Interviewer: What is the starting design, and how does it sit on its target?

The target is a bacterial DUF6036 domain-containing protein: MTRTQFEHAIRAAGAVLGVDAVIVIGSQALHASTLERLPAEAIRSVEVDVAVPDDDDGQMADLVDGSIGEGSMFHGTFGYYAQGVVEQTAVLPRGWRARLVRFETPATNGVVAWCLDPHDLWISKAIAGRPKDIEFCGALIRSDLVAPPELRRRLGEVPDIPEQVRSAVRARIPVVQ

The starting design is a 67-residue minibinder: QSLPEQAITFLRTIVATLSPEEAAAKYPQVVDLASKITYSPRDRAIVDELLQQLREKVEEYERMLAQ

In silico complex, binder last:
């Protein structure tokens, strides 16, 4: 997703929900942490994953999906879409909220995107562990958007995951960097 | 959500979010998409109003180009 497409999806989510802030948890969260072009693995994504604070029953997430989500008229018209998620969908290191990176431009029309820090994003994808997630995690390391020592620290801060999952993720972190 | 409801939600979203230039780029596709749906008299009136609002953005862009 380009920055222009990301900005449109953010202002559209704000308009649909009647809110001035959203949380971004997927690959498009990188827009807040780099001024340069995203890795190819992020650029190919046409989905931005958005959550709203205090959406305990997921009604706001469902409204995003129904209005501007995959298969919507918005998606068919623009070729990109927002997916509504609940925050609990992502498995994240302790303190991730305090590390959210602010994204707001004139093109977001007064809507703030609170984007995952790149290390927290890496951890959430590595835990999810789908082939696309592993490819994306590799791209972040190759692009120097994350540092292996910090990834090890953040992995240690993830509560309540099976040790086999933690060990599998740790094995994917380069030892020398 | 029915197709008429989806169209109204979509049209409200793009009227709220598109610039005059973006509206001009998308207007023909949006009109075509909306024309393929059967509406109640109430929903048709809402759709016609939203399409007119989008058309006004297109006209704003056309005036900007003429300067």
């Amino acid at each position: 997703m380009t920055r222009t497409q990301f900005e449109h999806a953010i202002r559209a989510a704000g308009a649909v929900l009647g809110v001035d802030a959203v949380i971004v948890i997927g690959s498009q969260a990188l827009h807040a942490s780099t001024l340069e072009r995203l890795p190819a693995e992020a650029i190919r994504s046409v989905e931005v994953d958005v959550a709203v604070p205090d959406d305990d029953d997921g009604q706001m997430a469902d409204l995003v999906d129904g209005s501007i989500g995959e298969g919507s008229m918005f998606h068919g018209t623009f070729g990109y879409y927002a997916q509504g998620v609940v925050e609990q969908t992502a498995v994240l290191p302790r303190g991730w909220r305090a590390r959210l990176v602010r994204f707001e431009t004139p093109a977001t029309n007064g809507v703030v995107a609170w984007c995952l820090d790149p290390h927290d994003l890496w951890i959430s994808k590595a835990i999810a562990g789908r082939p696309k997630d592993i490819e994306f995690c590799g791209a972040l390391i190759r692009s120097d958007l994350v540092a292996p020592p910090e990834l090890r620290r953040r992995l240690g801060e993830v509560p309540d995951i099976p040790e086999q999952v933690r060990s599998a993720v740790r094995a994917r972190i380069p030892v020398v960097q | 959500q029915s197709l008429p409801e989806q169209a109204i939600t979509f049209l409200r979203t793009i009227v709220a979010t598109l610039s005059p230039e973006e509206a001009a780029a998308k207007y023909p596709q949006v009109v075509d998409l909306a024309s393929k749906i059967t509406y109640s008299p109430r929903d048709r009136a809402i759709v016609d109003e939203l399409l007119q609002q989008l058309r006004e953005k297109v006209e704003e862009y056309e005036r900007m180009l003429a300067q």

Designer: Every structure and binding outcome here is a prediction, with no measured affinity behind it. The binder lays its first two helices across a mostly helical patch of the target. In its first helix, Phe10 rests against the target's Met73, Phe74 and Thr77, while Thr13 meets Ala12 and Phe74. The binder's Ile14 and Leu18 cover the target's Phe78, and its Gln6, Ala7 and Leu33 gather around Met73.

There are polar links too. The binder's Thr17 hydrogen-bonds to the target's His8, and its Glu22 forms a salt bridge with Arg11. Its Lys26 and Gln29 hydrogen-bond to the target's backbone at Thr77 and Gly76, respectively.

Interviewer: The first trial puts lysine in place of Ile14 and phenylalanine in place of Lys26, in the binder's first and second helices. What happens?

Designer: Predicted affinity falls sharply. Both original residues lie against the target's Phe78, and the variant has no reliable docked position. Lysine brings charge to a hydrophobic contact, and phenylalanine cannot make Lys26's hydrogen bond. Either could be responsible. The starting design remains the parent, the one each new variant is built from and compared with.

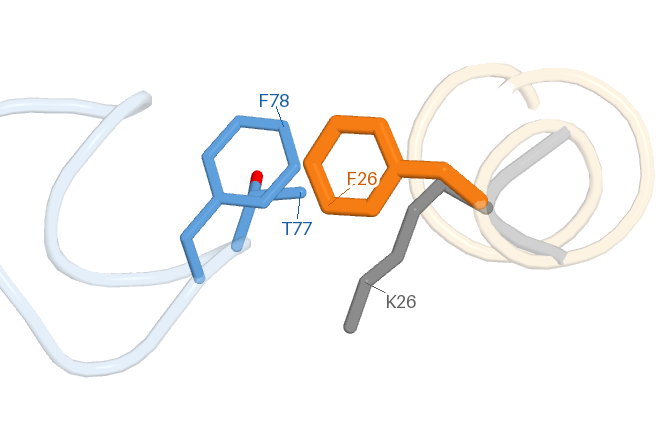
Phenylalanine in place of Lys26, with the variant laid onto the parent's pose near the target's Thr77 and Phe78; close-ups show old side chains in gray, new ones in orange and target residues in blue. Only one of the repeated predictions is pictured each time, with dashes for its possible hydrogen bonds; the text counts only contacts that most of the models share.

Interviewer: What about tyrosine in place of Glu22, in the binder's second helix?

Designer: That is a large predicted loss. The salt bridge to the target's Arg11 disappears, and tyrosine finds no lasting contact in exchange. The binder's Thr13 also loses touch with the target's Phe74. A neutral ring seems a poor substitute for a carboxylate facing arginine.

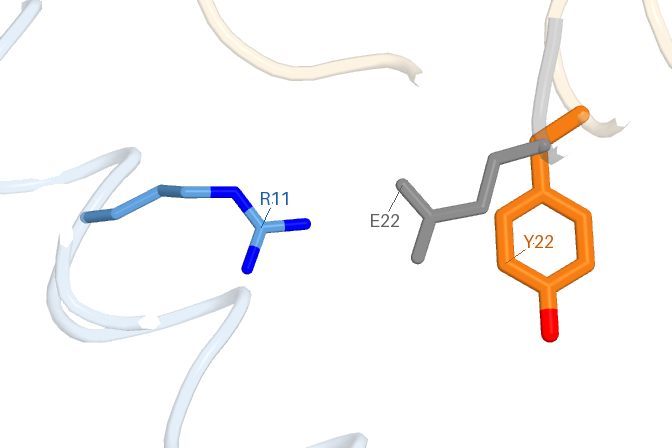
Tyrosine in place of Glu22, with the target's Arg11.

Interviewer: And phenylalanine in place of Ile14, together with glutamine in place of Glu22?

Designer: The pair comes out far behind in the prediction, and where it would sit is uncertain. Glutamine keeps roughly glutamate's shape but lacks the charge that pairs with the target's Arg11. Phenylalanine is bulkier than isoleucine and might crowd the target's Phe78. This trial cannot separate the two effects.

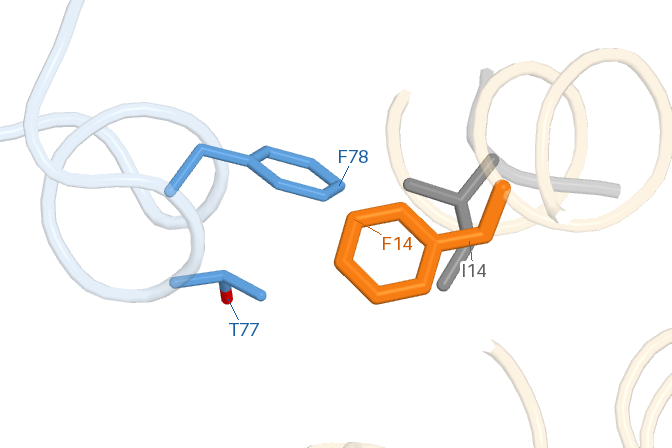
Phenylalanine in place of Ile14, with the target's Thr77 and Phe78.

Interviewer: How does arginine in place of Glu22 fare?

Designer: It is expected to hurt badly. The arginine does find partners, hydrogen-bonding to the target's His8 and Tyr80, but it puts a positive charge close to Arg11, where there was a salt bridge. The binder's Gln6 also leaves the target's Met73. The new hydrogen bonds apparently cannot make up for turning attraction into repulsion.

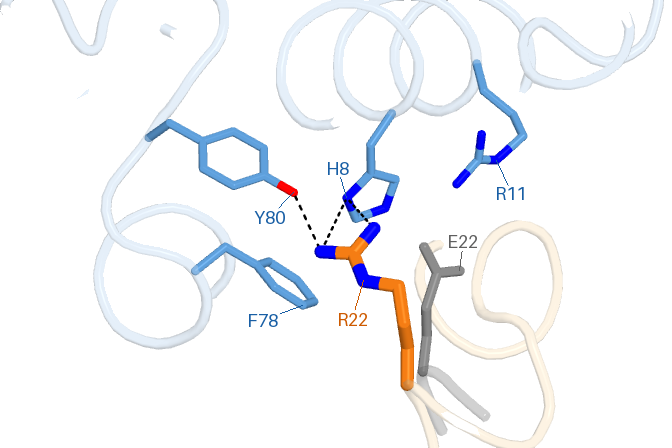
Arginine in place of Glu22, with the target's His8, Arg11, Phe78 and Tyr80.

Interviewer: Near the start of the binder's first helix, what does serine in place of Leu3 do?

Designer: Predicted affinity falls. Leucine only grazes the target's Met73, and serine makes no consistent contact, but the neighbours rearrange. The binder's Ser2 and Ile37 pick up Met73 while Gln6 and Leu33 release it, and Thr13 loses the target's Phe74. Leucine may help hold this end of the binder in position.

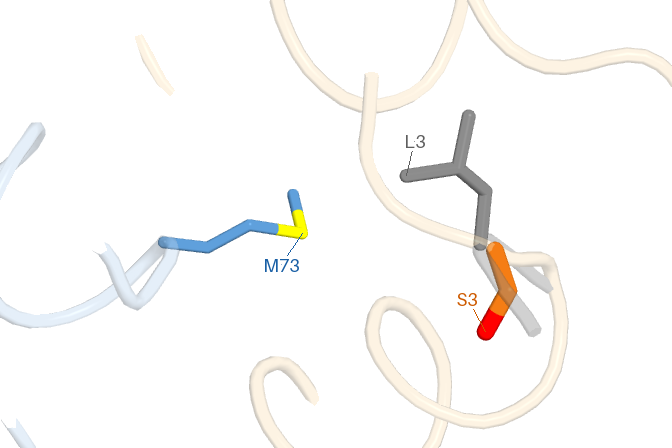
Serine in place of Leu3, with the target's Met73.

Interviewer: In the binder's second helix, what follows from glutamate in place of Lys26 and leucine in place of Gln29?

Designer: A large predicted loss. Glutamate still touches the target's Phe78 and leucine its Thr77, but both hydrogen bonds to the target's backbone are gone. Neither new side chain can donate one to a carbonyl. The binder also loses contacts from Gln6, Thr13 and Leu33. The old bonds may steady the whole interface, though the blame cannot be divided between the replacements.

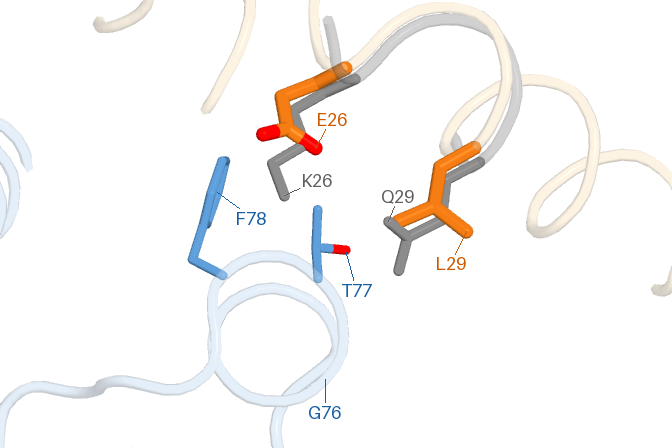
Glutamate in place of Lys26 and leucine in place of Gln29, with the target's Gly76, Thr77 and Phe78.

Interviewer: What about isoleucine in place of Thr13, in the binder's first helix?

Designer: Predicted affinity rises. Threonine touches the target's Ala12 and Phe74. Isoleucine keeps Phe74 and trades Ala12 for Val16 and Ile68. It has the same branching near the backbone as threonine, but is longer and has no hydroxyl, which probably suits these hydrophobic neighbours better. This variant becomes the parent.

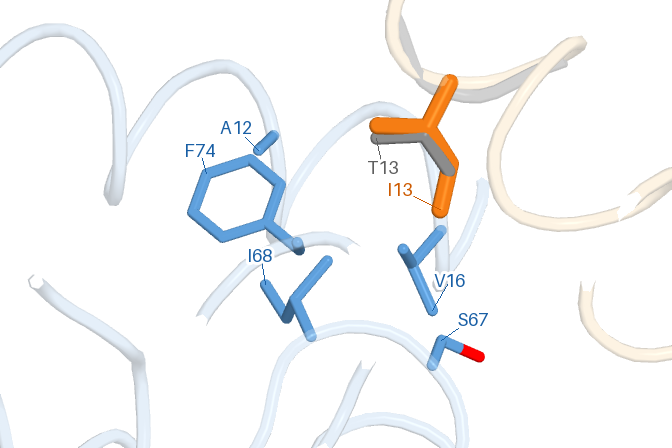
Isoleucine in place of Thr13, with the target's Ala12, Val16, Ser67, Ile68 and Phe74.

Interviewer: The next trial has methionine in place of Ala7 and aspartate in place of Pro28. How does it compare?

Designer: It comes out ahead in the prediction. Like alanine, the methionine in the binder's first helix touches the target's Met73, and its longer, flexible side chain may cover more of it. Position 28, in the second helix, has no persistent target contact before or after, though removing proline could affect the helix itself. Neither can take the credit alone, and both are carried into the new parent.

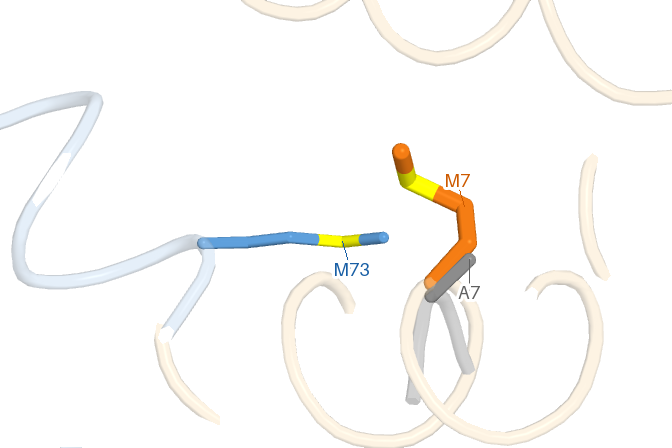
Methionine in place of Ala7, with the target's Met73.

Interviewer: What happens with tyrosine in place of Phe10 and arginine in place of Ile13?

Designer: Predicted affinity falls steeply, and no dependable binding arrangement emerges. In this parent, Phe10 meets the target's Met73, Phe74, Thr77 and Phe78, while Ile13 meets Val16, Ser67, Ile68 and Phe74. Both surroundings are largely nonpolar, so burying a hydroxyl or a charge could be costly. Which matters more is unresolved.

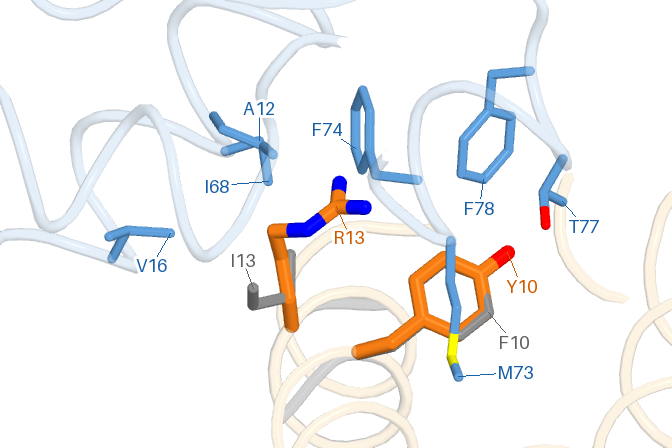
Arginine in place of Ile13 and tyrosine in place of Phe10, with the variant laid onto the parent's pose near the target's Ala12, Val16, Ile68, Met73, Phe74, Thr77 and Phe78.

Interviewer: And threonine in place of Leu18, in the loop after the binder's first helix?

Designer: That is expected to hurt. Threonine still touches the target's Phe78, but the binder's Phe10 no longer does. Its Ile13 also loses Phe74, and its Thr17 loses the hydrogen bond to His8. The binder's Gln29 regains its bond to the backbone of the target's Gly76, apparently not enough to compensate. The larger leucine may support the packing around it.

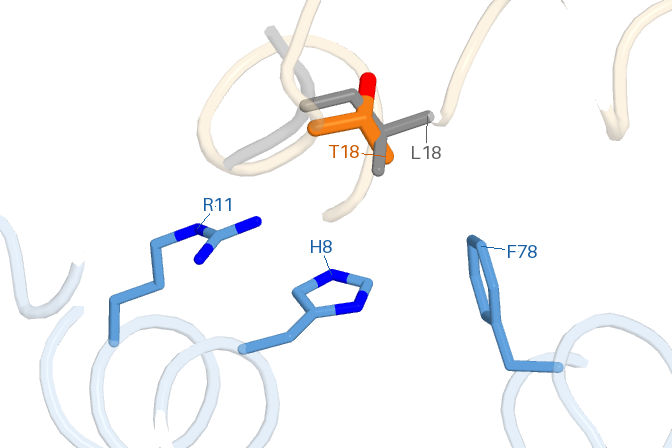
Threonine in place of Leu18, with the target's His8, Arg11 and Phe78.

Interviewer: What about alanine in place of Val31 and lysine in place of Arg44, in the binder's second and third helices?

Designer: Predicted affinity is essentially unchanged. Neither position engages the target consistently, with either the old or the new residue, which may be why these modest replacements are tolerated. The parent stays as it is.

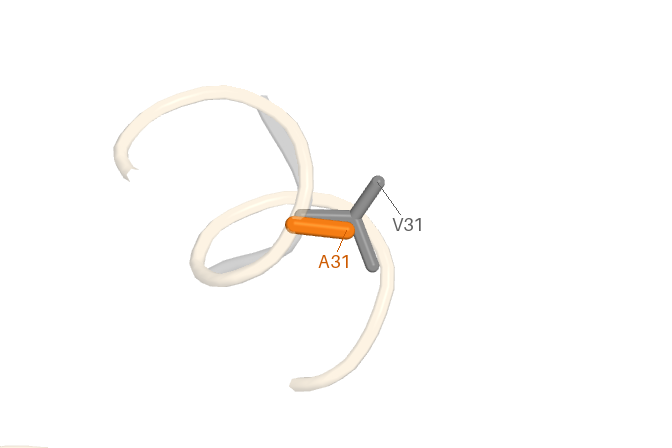
Alanine in place of Val31, with no target residue close enough to be drawn.

Interviewer: How does isoleucine in place of Phe10 do alongside tyrosine in place of Glu22?

Designer: It comes out far behind in the prediction, without a trustworthy placement on the target. The binder gives up both the ring at the centre of the interface and the charge that pairs with the target's Arg11. The tyrosine alone already gave a large predicted loss on the starting design, so this says little about the isoleucine.

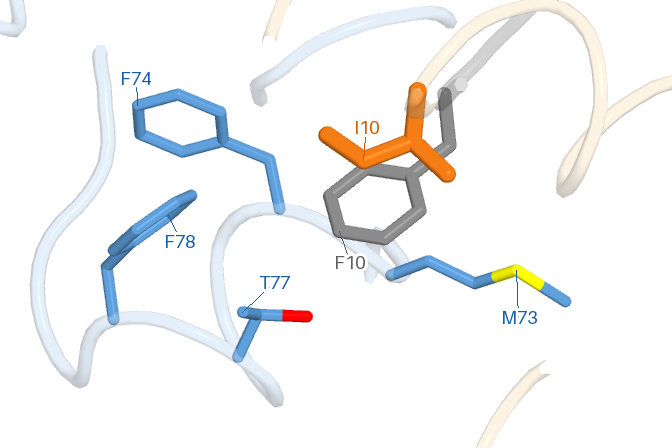
Isoleucine in place of Phe10, with the target's Met73, Phe74, Thr77 and Phe78.

Interviewer: At the end of the binder's first helix, what does methionine in place of Thr17 bring?

Designer: A predicted loss. Methionine keeps the contacts with the target's Arg11 and Ala12, along with the backbone hydrogen bond to Arg11. It touches His8 too, but without threonine's hydrogen bond, and the binder's Ile13 slips off the target's Phe74. A small hydroxyl-bearing residue seems to fit this polar edge better.

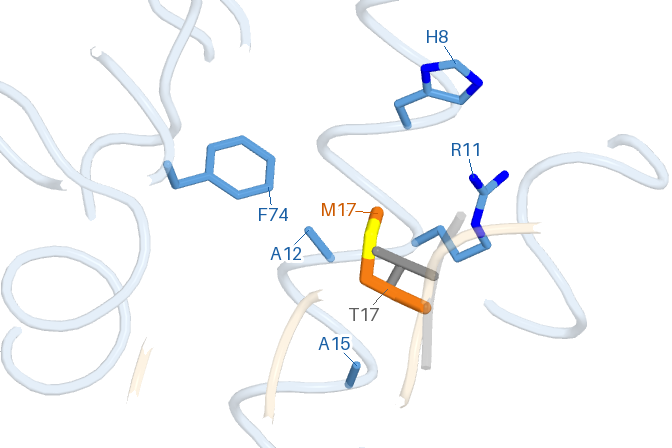
Methionine in place of Thr17, with the target's His8, Arg11, Ala12, Ala15 and Phe74.

Interviewer: And histidine in place of Met7?

Designer: Predicted affinity falls a long way. Histidine still lies against the target's Met73, where the binder's Leu3 gains contact and Gln6 loses it. Those shifts hardly explain so large a change. A rigid, polar ring may suit Met73 less well than nonpolar alanine or methionine does.

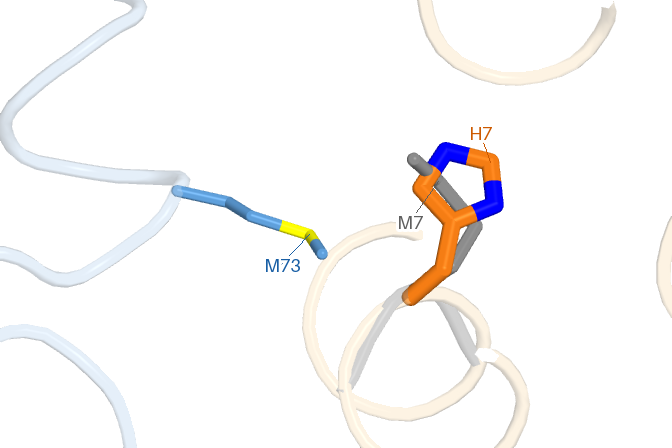
Histidine in place of Met7, with the target's Met73.

Interviewer: What does isoleucine in place of Phe10 do on its own?

Designer: It is expected to hurt considerably. Isoleucine keeps the target's Met73 and Phe74 but reaches neither Thr77 nor Phe78, and the binder's Lys26 no longer rests against Thr77. New contacts appear from the binder's Thr9 to Ser67, Leu18 to His8, and Gln29 to the backbone of Thr77, without offsetting the predicted loss. Being hydrophobic is apparently not enough here, and the broad, flat ring probably matters.

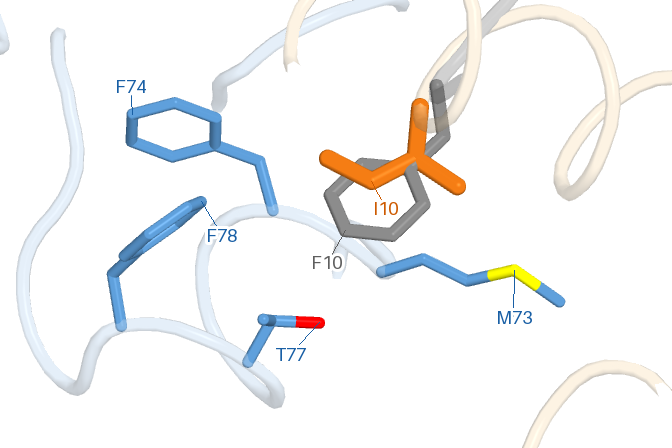
Isoleucine in place of Phe10, with the target's Met73, Phe74, Thr77 and Phe78.

Interviewer: What about glutamine in place of Val30, in the binder's second helix?

Designer: It comes out behind in the prediction. Both residues only brush the target's Thr77, so the effect looks indirect. The binder's Gln29 loses contact with Thr77 and its Ile13 with Phe74. A longer, polar side chain may disturb how the binder's helices sit together.

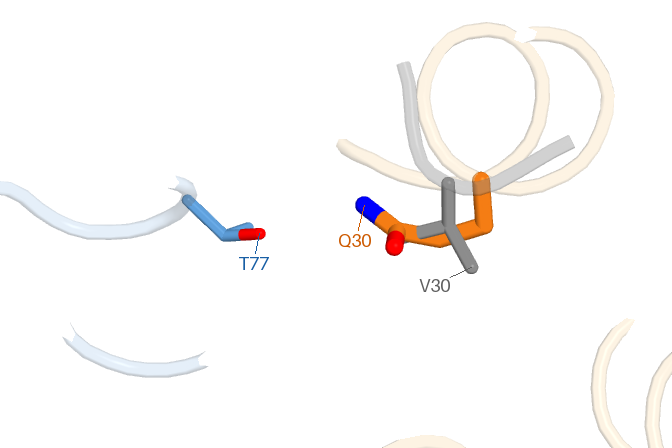
Glutamine in place of Val30, with the target's Thr77.

Interviewer: Which design is best overall?

Designer: The one with methionine in place of Ala7, isoleucine in place of Thr13 and aspartate in place of Pro28. Its predicted affinity is higher than the starting design's, and its interface is modelled with confidence.

Its sequence is: QSLPEQMITFLRIIVATLSPEEAAAKYDQVVDLASKITYSPRDRAIVDELLQQLREKVEEYERMLAQ

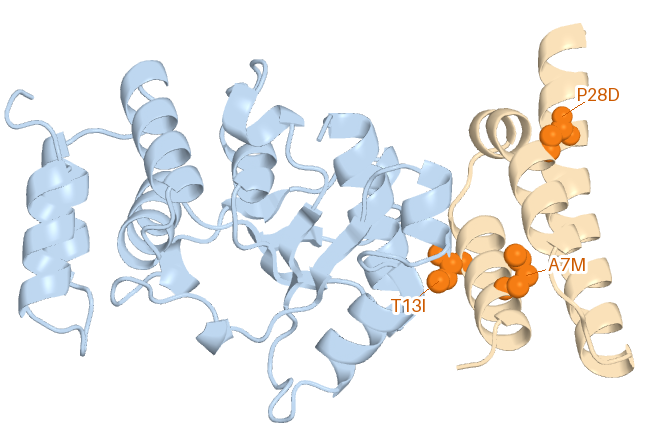
The whole final complex, with the target in pale blue, the binder in pale orange and the side chains that differ from the start as orange spheres.

Interviewer: So what does this target want from a binder?

Designer: The predictions favor a hydrophobic centre with well-matched polar edges. On the binder, that means phenylalanine at position 10, spanning the target's Met73, Phe74, Thr77 and Phe78, and isoleucine at 13, against Val16, Ile68 and Phe74. They favor leucine at 18 beside Phe78 and a nonpolar residue at 7 against Met73, although the predicted gain with methionine comes only in combination with Asp28.

At the edges, they favor glutamate at 22 for the target's Arg11 and threonine at 17 for its His8. The binder's Ile14, Lys26 and Gln29 look worth keeping, though they are only ever replaced in pairs. The predictions argue against losing or reversing the charge at 22, shrinking the side chain at 10, and bringing polar groups into the hydrophobic patch. They also disfavor polar replacements for the binder's Leu3 and Val30, which scarcely meet the target but may hold the contacting residues in place.